Designing an antibody against a helix-hairpin-helix protein

The starting design is an antibody Fv that sits against a helix and the following loop of its target, a helix-hairpin-helix DNA-binding motif class 1 domain-containing protein from Colwelliaceae. Every structure and binding outcome described here is computed, not measured.

Target sequence: MKILQPSLLAFALALTPALTTAYANETAAENKQSVEMRVNLNKASATQLSSLKGIGMKKAAAIIEYRDSYGPFKSVAELTNVKGIGEKFLAKNKEYLTL

Starting design: VH: QVQLVESGGGVVRPGRSLRLSCAASGFTSSNYRDNWVRQAPGKGLEWVAYIQYIPGHEYYRDSVKGRFTISRDDSKNTLYLQMNSLRTEDTAVYYCARSEEPSKTADYPYFWIEVWGLGTTVTVSS VL: DIVMTQSPLSLSVTPGEPASISCRSSQSLVSAFGVNKLDWYLQKPGHSPQLLIYLASNRASGVPDRFSGSGSGTEYTLKISRVEAEDVGVYYCMQNRRYSLTFGQGTKLEIK

The two are predicted to dock like this:
Amino acid sequence: MKILQPSLLAFALALTPALTTAYANETAAENKQSVEMRVNLNKASATQLSSLKGIGMKKAAAIIEYRDSYGPFKSVAELTNVKGIGEKFLAKNKEYLTL
Amino acid sequence: QVQLVESGGGVVRPGRSLRLSCAASGFTSSNYRDNWVRQAPGKGLEWVAYIQYIPGHEYYRDSVKGRFTISRDDSKNTLYLQMNSLRTEDTAVYYCARSEEPSKTADYPYFWIEVWGLGTTVTVSS
Amino acid sequence: DIVMTQSPLSLSVTPGEPASISCRSSQSLVSAFGVNKLDWYLQKPGHSPQLLIYLASNRASGVPDRFSGSGSGTEYTLKISRVEAEDVGVYYCMQNRRYSLTFGQGTKLEIK
């Protein structure tokens, strides 16, 4: 039932002050969780970076060395300055990346 | 044959500004990380700032951030340090120092300072 | 910031004898590819600093082979196998792992 699914946006509202807060926090947690599922180029570990499709441990280490040698990325697009990372990778992955 | 020459030091009162210049000559590459490093009288070396050849990558020690601006004019082979709101603790000899990107055979750049200038003296006193 | 701690801060050596200078970092200086991002500089009296050792163990051009560097992680050593009079000055380690570069306090080497 599609209505059951979407009405919990109303779900979050309905039950108790704590549950209402939980649904508001759930929406915020979904946004936070969506942001947290996005990989931060300037803070991510090699393991976190290697979770991106097309990034193995070697490319993940290259990203880390780039930011350590040149300083923090100033934009997601700057990722194409890393050896072995091109525009096709960026186009496929930009929605999963943040600063 | 390679050379870095600083200029623009002097004696100024607190709160004033100075602009340091560093003229580079004899270098044959184009990919540099350039630094300002200072040394207060009788003290050790202290990194101040660097600028990468990649645009937008300028970094500062915390005590100068917001007061100092590093820049480079590649057409003039000249590095600059604009120093605003100078304080007595900024009194030092200021060295420019250059790191050249290593041979292109490396997958990842490692920078180290190879060339130092002679220094220029900044004195900030009432 | 990574804190760099040198020891000793001062050292007096008879010519021809060895010297050893220690440098410790508050964090590992090992890169993602296993490279130790630690450099050594000498500042002779009245001169600008000069590079001695880069990436923990590589001698810079023109540096005599009596100078050697070693170490990894958080502990590094500069050794001079036979000190000569021209080795007088202040030795600094510098970490190059993080973009806020930091120097040790310096070790003053004098001749006895």
């Amino acid at each position: 039932m599609k209505i059951l699914q979407p009405s919990l946006l109303a779900f979050a509202l309905a039950l108790t002050p704590a549950l209402t807060t939980a649904y508001a926090n759930e929406t915020a947690a979904e946004n936070k969780q969506s942001v947290e599922m996005r990989v931060n180029l300037n803070k991510a570990s090699a393991t976190q970076l290697s979770s991106l499709k097309g990034i193995g441990m070697k490319k993940a280490a290259a990203i880390i060395e780039y930011r350590d040698s040149y300083g923090p990325f100033k934009s997601v697009a700057e990722l194409t300055n890393v050896k072995g990372i091109g525009e096709k990778f960026l186009a496929k992955n930009k929605e999963y990346l943040t600063l | 044959q390679v050379q870095l020459v600083e200029s623009g030091g002097g004696v100024v009162r607190p709160g004033r500004s100075l602009r340091l210049s560093c003229a580079a000559s004899g270098f044959t590459s184009s990919n540099y990380r350039d630094n300002w490093v200072r040394q207060a009288p009788g003290k050790g070396l202290e990194w101040v700032a660097y600028i990468q050849y990649i645009p937008g990558h300028e970094y500062y020690r915390d005590s100068v951030k917001g007061r100092f601006t590093i820049s480079r004019d590649d057409s003039k082979n000249t590095l600059y340090l604009q120093m605003n709101s100078l304080r007595t603790e900024d009194t030092a000899v200021y060295y420019c120092a250059r790191s050249e990107e290593p041979s292109k055979t490396a997958d990842y750049p490692y920078f180290w300072i190879e060339v130092w200038g002679l220094g220029t003296t900044v004195t900030v006193s009432s | 910031d990574i804190v760099m701690t040198q020891s000793p801060l001062s050292l007096s050596v008879t010519p021809g004898e060895p010297a050893s200078i220690s440098c410790r970092s508050s964090q590992s200086l090992v890169s993602a590819f296993g490279v130790n991002k630690l450099d050594w500089y000498l500042q002779k009296p009245g001169h600008s600093p000069q590079l001695l050792i880069y990436l923990a163990s590589n001698r810079a051009s023109g540096v005599p082979d009596r100078f050697s560097g070693s170490g990894s992680g958080t502990e590094y050593t500069l050794k001079i196998s036979r000190v000569e009079a021209e080795d007088v000055g202040v030795y600094y380690c510098m970490q190059n792992r993080r973009y806020s570069l930091t120097f040790g306090q310096g070790t003053k080497l004098e001749i006895k």

Residues are numbered sequentially along each chain, not by an antibody scheme. The light chain covers target A61 and A62 and forms salt bridges with target E65 and D68. The heavy chain gathers around target S69 and Y70 and reaches target E78 and K83. Each variant is made from, and compared with, the best design so far, called the template.

Heavy-chain I54, in CDR-H2, rests against target Y66 and Y70. How does the I54A variant compare with the template in affinity? It is predicted to match it closely, so the template stays. Alanine only grazes target Y70, but heavy-chain P55 now meets that ring, which may compensate.

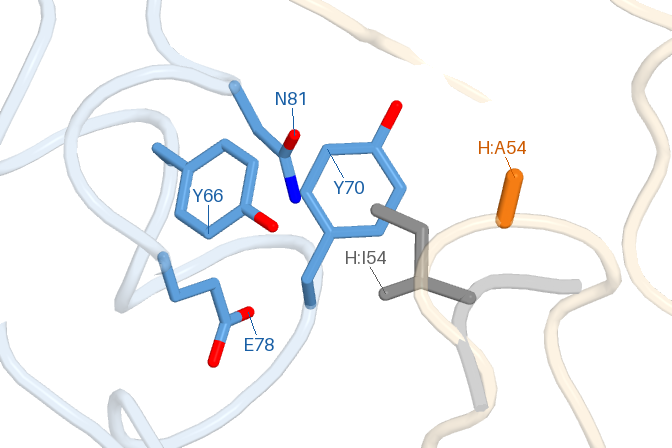
Heavy-chain I54A beside target Y66, Y70, E78 and N81, with the old side chain gray, the new one orange and target residues blue. The close-ups each come from a single predicted structure, whose polar contacts are dashed; the discussion ignores those that don't recur across predictions.

Imagine instead that heavy-chain I54W puts a bulky ring by those two tyrosines. How would affinity compare? Predicted affinity is roughly unchanged, and isoleucine stays. The pose shifts, with tryptophan lying against target N81 and its backbone hydrogen bonding to that residue. Contacts around target S69 and Y70 are reshuffled, and gains and losses seem to cancel.

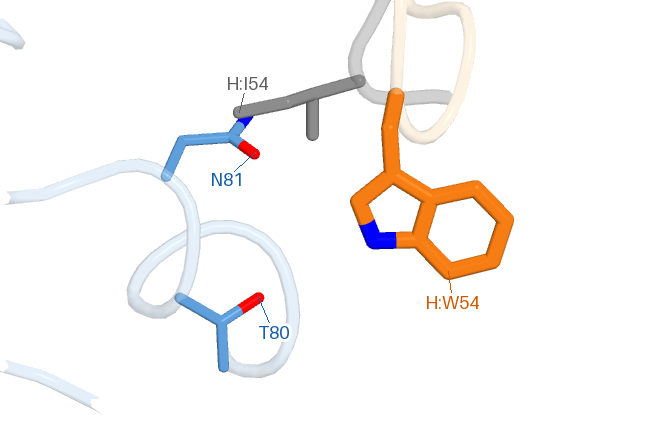
Heavy-chain I54W near target T80 and N81, with the old binder laid onto the new pose.

Light-chain S31, in CDR-L1, just brushes target E65. Will S31Y let the binder engage more strongly? No, the prediction is weaker binding, and the mutation is dropped. No reliable pose emerges, though a tyrosine may be too large so near the helix.

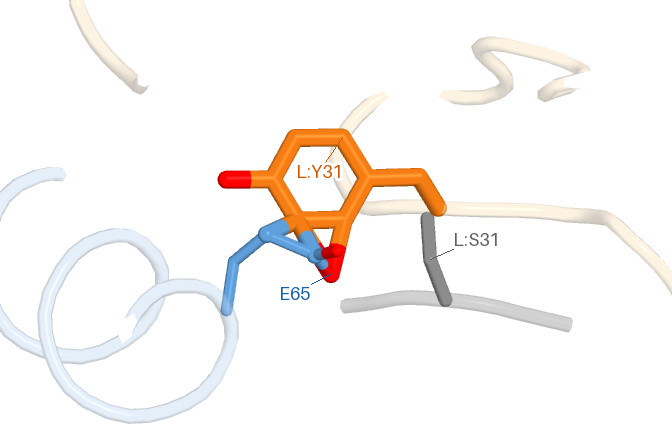
Light-chain S31Y beside target E65.

Heavy-chain H57, in CDR-H2, hydrogen bonds to target E78 and the backbone of target Y70, and also touches target G71 and K74. H57V: keep or toss? Toss; modelled binding worsens. The variant cannot be placed with confidence, but a valine side chain can make neither hydrogen bond, a plausible cause.

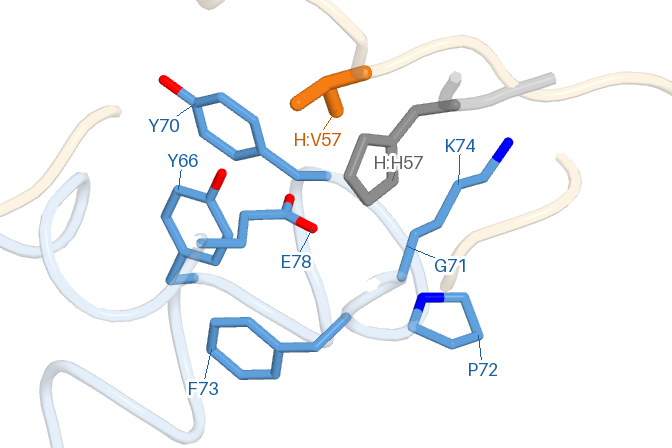
Heavy-chain H57V with target Y66, Y70 to K74, and E78.

Suppose heavy-chain H57R replaced that same histidine, which links target Y70 and E78. What would happen to binding? It is predicted to improve, and this variant becomes the template. Arginine forms a salt bridge with target E78 and hydrogen bonds to the backbone of target Y70 and P72. These gains probably outweigh its closeness to the like charge of target K74.

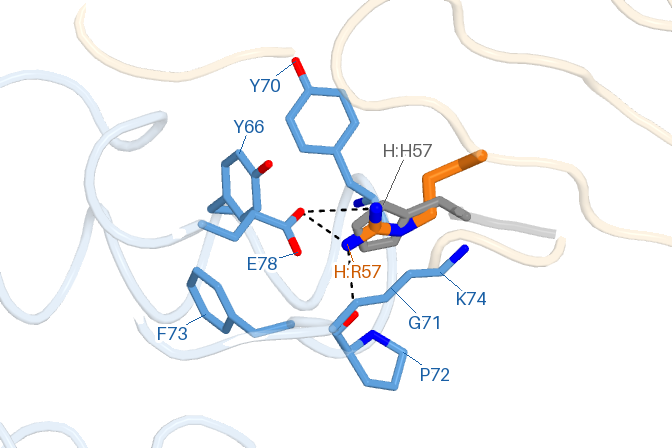
Heavy-chain H57R with target Y66, Y70 to K74, and E78.

With heavy-chain R57 now paired to target E78, how does the R57E variant compare with the template? Its predicted affinity falls far short, so arginine stays. There is no dependable pose, but glutamate would be expected to repel target E78 and cannot donate hydrogen bonds to the loop's backbone.

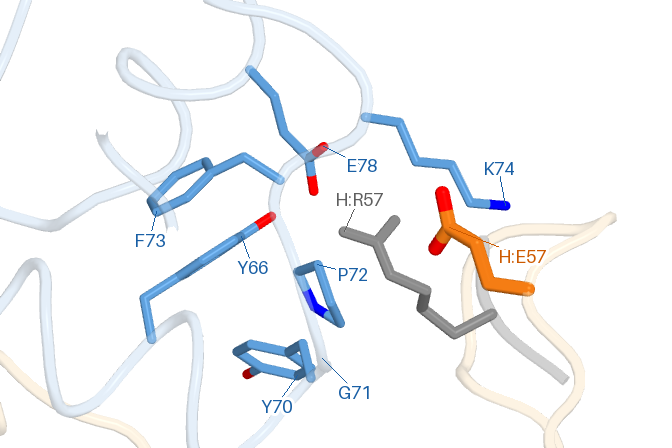
Heavy-chain R57E laid onto the earlier design's pose, near target Y70, P72, K74 and E78.

In this template, heavy-chain I54 only grazes target Y70. Imagine a version differing only by I54N: how would its affinity compare? Computed affinity is comparable, and the template is retained. Asparagine makes no lasting contact with the target, suggesting there is little here to lose.

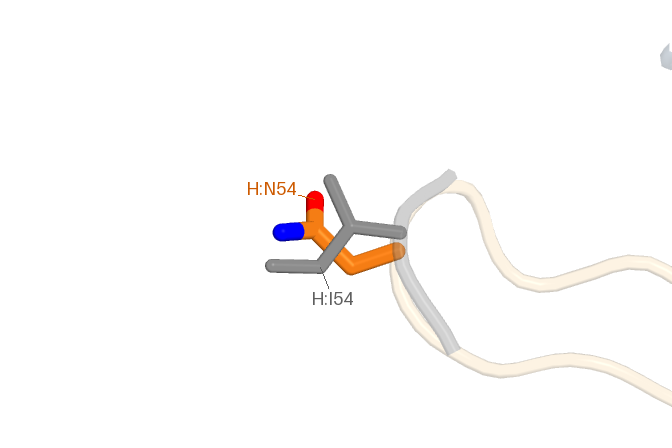
Heavy-chain I54N, with no target residue close enough to draw.

Will heavy-chain R57D, replacing the arginine that holds target E78 and the loop backbone, strengthen engagement? No, binding is predicted to be much weaker, and the mutation is discarded. The binder finds no convincing placement. As with glutamate, the likely trouble is an acid facing an acid, along with lost hydrogen bonds.

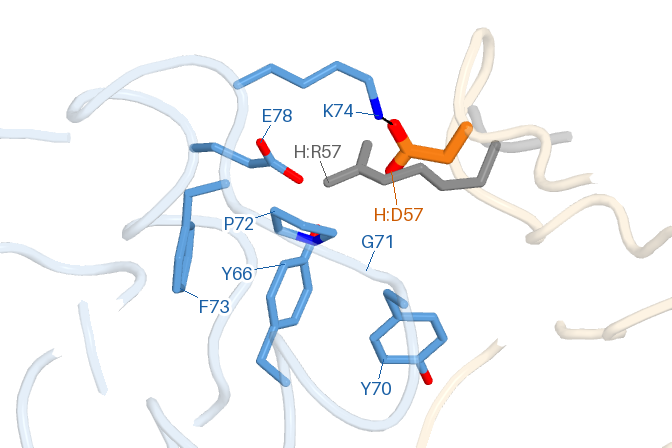
Heavy-chain R57D with target Y66, Y70 to K74, and E78.

Light-chain R98, in CDR-L3, forms a salt bridge with target D68. R98Y: keep or toss? Either would do, as predicted binding hardly moves; the template keeps arginine. Tyrosine leans on target D68 without pairing charges. Light-chain R97 also engages that aspartate, which may make a second bridge dispensable.

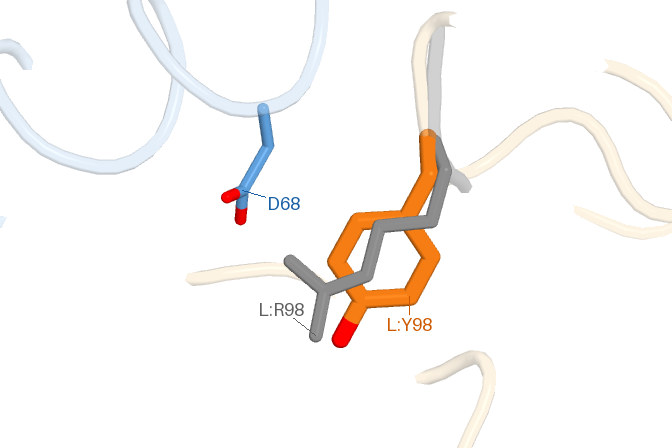
Light-chain R98Y beside target D68.

Heavy-chain Q52, in CDR-H2, lies against target Y70. Suppose Q52L were introduced: what would happen? Binding is expected to weaken, so glutamine stays. Leucine still touches target Y70, but heavy-chain P55 and R57 stop packing against that ring. New contacts with target Y66 and K74 apparently do not make up for the disturbance.

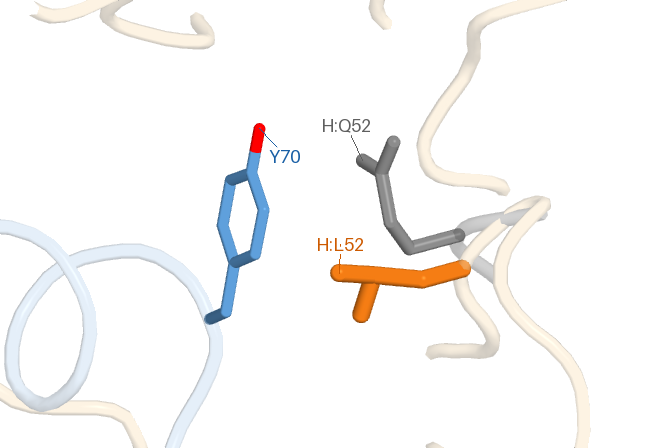
Heavy-chain Q52L beside target Y70.

Heavy-chain P109, in CDR-H3, sits against target E65, S69 and Y70. How does the P109I variant compare with the template? It is predicted to outperform it and becomes the new template. Isoleucine keeps those contacts, adds target Y66, and hydrogen bonds through its backbone to target E65. Proline lacks the backbone NH needed to donate such a bond, so the freed backbone and the broader packing may both contribute.

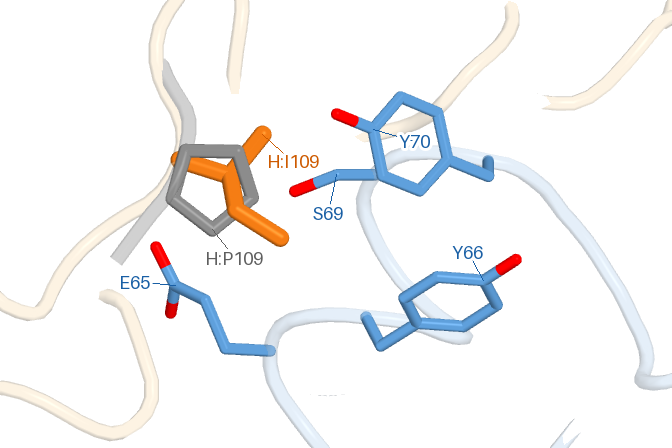
Heavy-chain P109I with target E65, Y66, S69 and Y70.

Heavy-chain D107, also in CDR-H3, forms salt bridges with target K58 and K83. Imagine the template with D107T alone: how would affinity compare? Predicted affinity is lower, and aspartate stays. Threonine scarcely reaches target K83, and light-chain hydrogen bonds to target E65 and S69 also disappear. Losing the negative charge between two lysines is the likeliest cause.

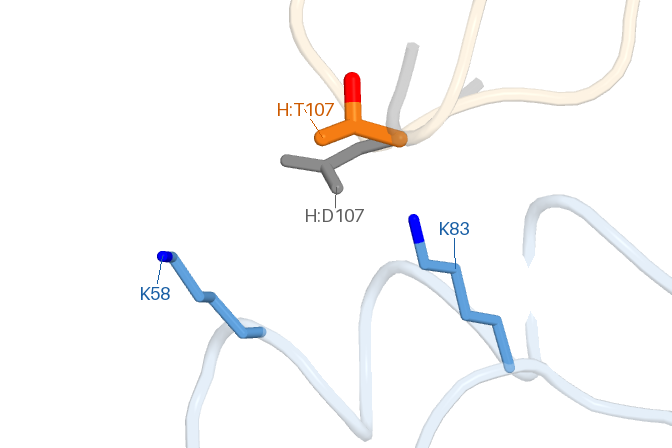
Heavy-chain D107T with target K58 and K83.

Heavy-chain G56, in CDR-H2, has no consistent contact with the target. Will G56A let the binder engage more strongly? No, modelled binding is about as strong, and glycine remains. Alanine finds no steady partner either, so its methyl group seems tolerated but idle.

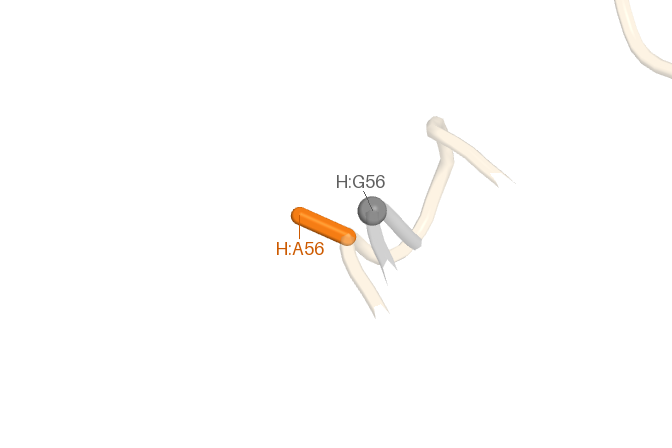
Heavy-chain G56A, with no target residue near enough to show.

Heavy-chain I109 nestles among target E65, Y66, S69 and Y70. I109F: keep or toss? Toss; predicted binding worsens greatly. Phenylalanine touches target Y70 and K83 but gives up the other helix contacts and the backbone hydrogen bond, while heavy-chain D107 loses its bridge to target K83. The ring is probably too large for the space isoleucine fills.

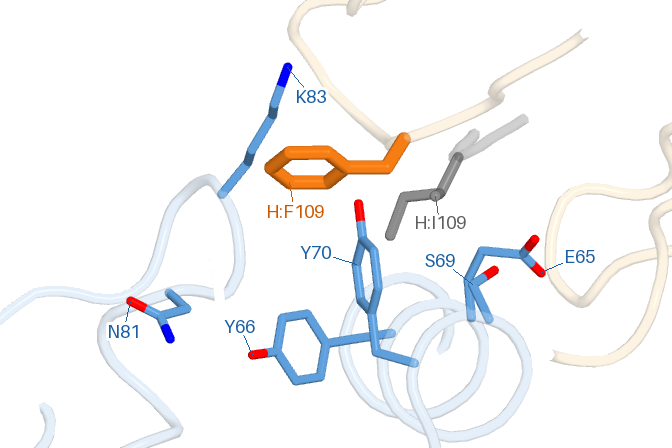
Heavy-chain I109F with target E65, Y66, S69, Y70, N81 and K83.

Light-chain S31 hydrogen bonds to target E65 in the current template. Suppose S31T were introduced: what would happen to binding? It is predicted to weaken, so serine stays. Threonine makes only glancing contact with target E65, and neighboring light-chain A32 loses its backbone bond to that glutamate and its contact with target I64. Even one extra methyl group appears to crowd this spot.

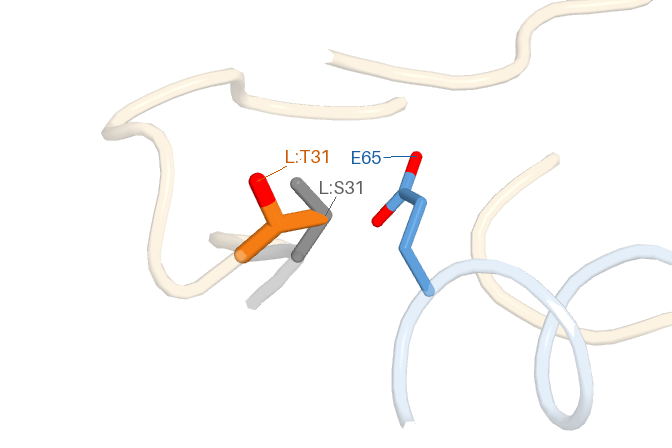
Light-chain S31T beside target E65.

Heavy-chain R33, in CDR-H1, hydrogen bonds to the backbone of target S69. How does the R33G variant compare with the template? It falls far below it in computed affinity and is not kept. No trustworthy pose is available to explain why. The I54W variant loses the same bond without a predicted penalty, so removing the whole side chain may also unsettle the binder's loops.

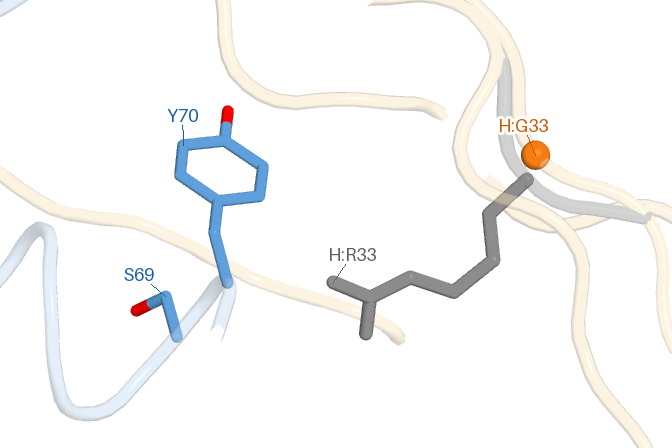
Heavy-chain R33G laid onto the earlier design's pose, near target S69 and Y70.

Heavy-chain I54 still only skims target Y70. Imagine it shortened by I54V: how would affinity compare? It is predicted to be much the same, and the template stands. Valine skims the ring just as lightly, and a new backbone hydrogen bond from heavy-chain T105 to target K83 brings no evident benefit.

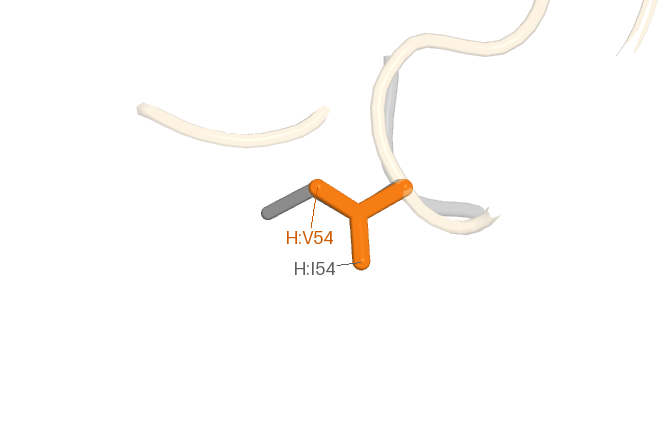
Heavy-chain I54V, with no target residue within drawing range.

The best design overall carries heavy-chain H57R and P109I. It is predicted to bind far better than the starting design, with moderate confidence in the modelled interface.

Final design: VH: QVQLVESGGGVVRPGRSLRLSCAASGFTSSNYRDNWVRQAPGKGLEWVAYIQYIPGREYYRDSVKGRFTISRDDSKNTLYLQMNSLRTEDTAVYYCARSEEPSKTADYIYFWIEVWGLGTTVTVSS VL: DIVMTQSPLSLSVTPGEPASISCRSSQSLVSAFGVNKLDWYLQKPGHSPQLLIYLASNRASGVPDRFSGSGSGTEYTLKISRVEAEDVGVYYCMQNRRYSLTFGQGTKLEIK

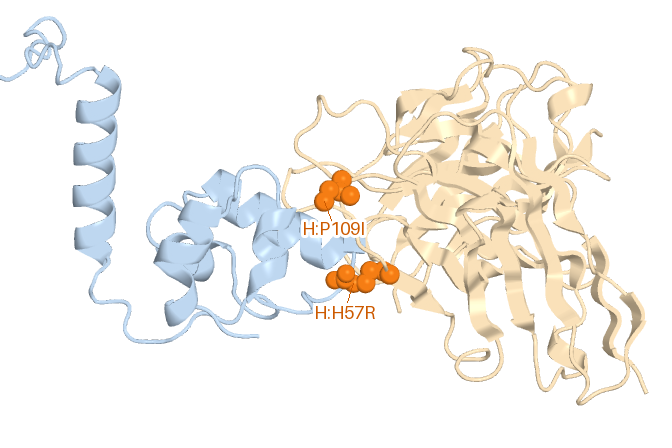
The whole final complex, with the target pale blue, the binder pale orange and the side chains that differ from the start as orange spheres.

The predictions favor a binder that complements the target's charges while fitting closely around target E65 to P72. Heavy-chain position 57 does best with arginine, a long, positive hydrogen bond donor that reaches both target E78 and the loop backbone. Heavy-chain 107 favors an acid facing target K58 and K83, and heavy-chain 109 a medium-sized aliphatic residue with a free backbone NH. Small serine is preferred at light-chain 31, glutamine over leucine at heavy-chain 52, and arginine over glycine at heavy-chain 33. Light-chain K37 and R97 pair with target E65 and D68 in the model, though no variant tests them.

The predictions argue against acids or valine at heavy-chain 57, a bulky ring at heavy-chain 109, loss of charge at heavy-chain 107, and added bulk at light-chain 31. Heavy-chain 54 and 56 and light-chain 98 accept the mutations tried, but offer no predicted gain in binding.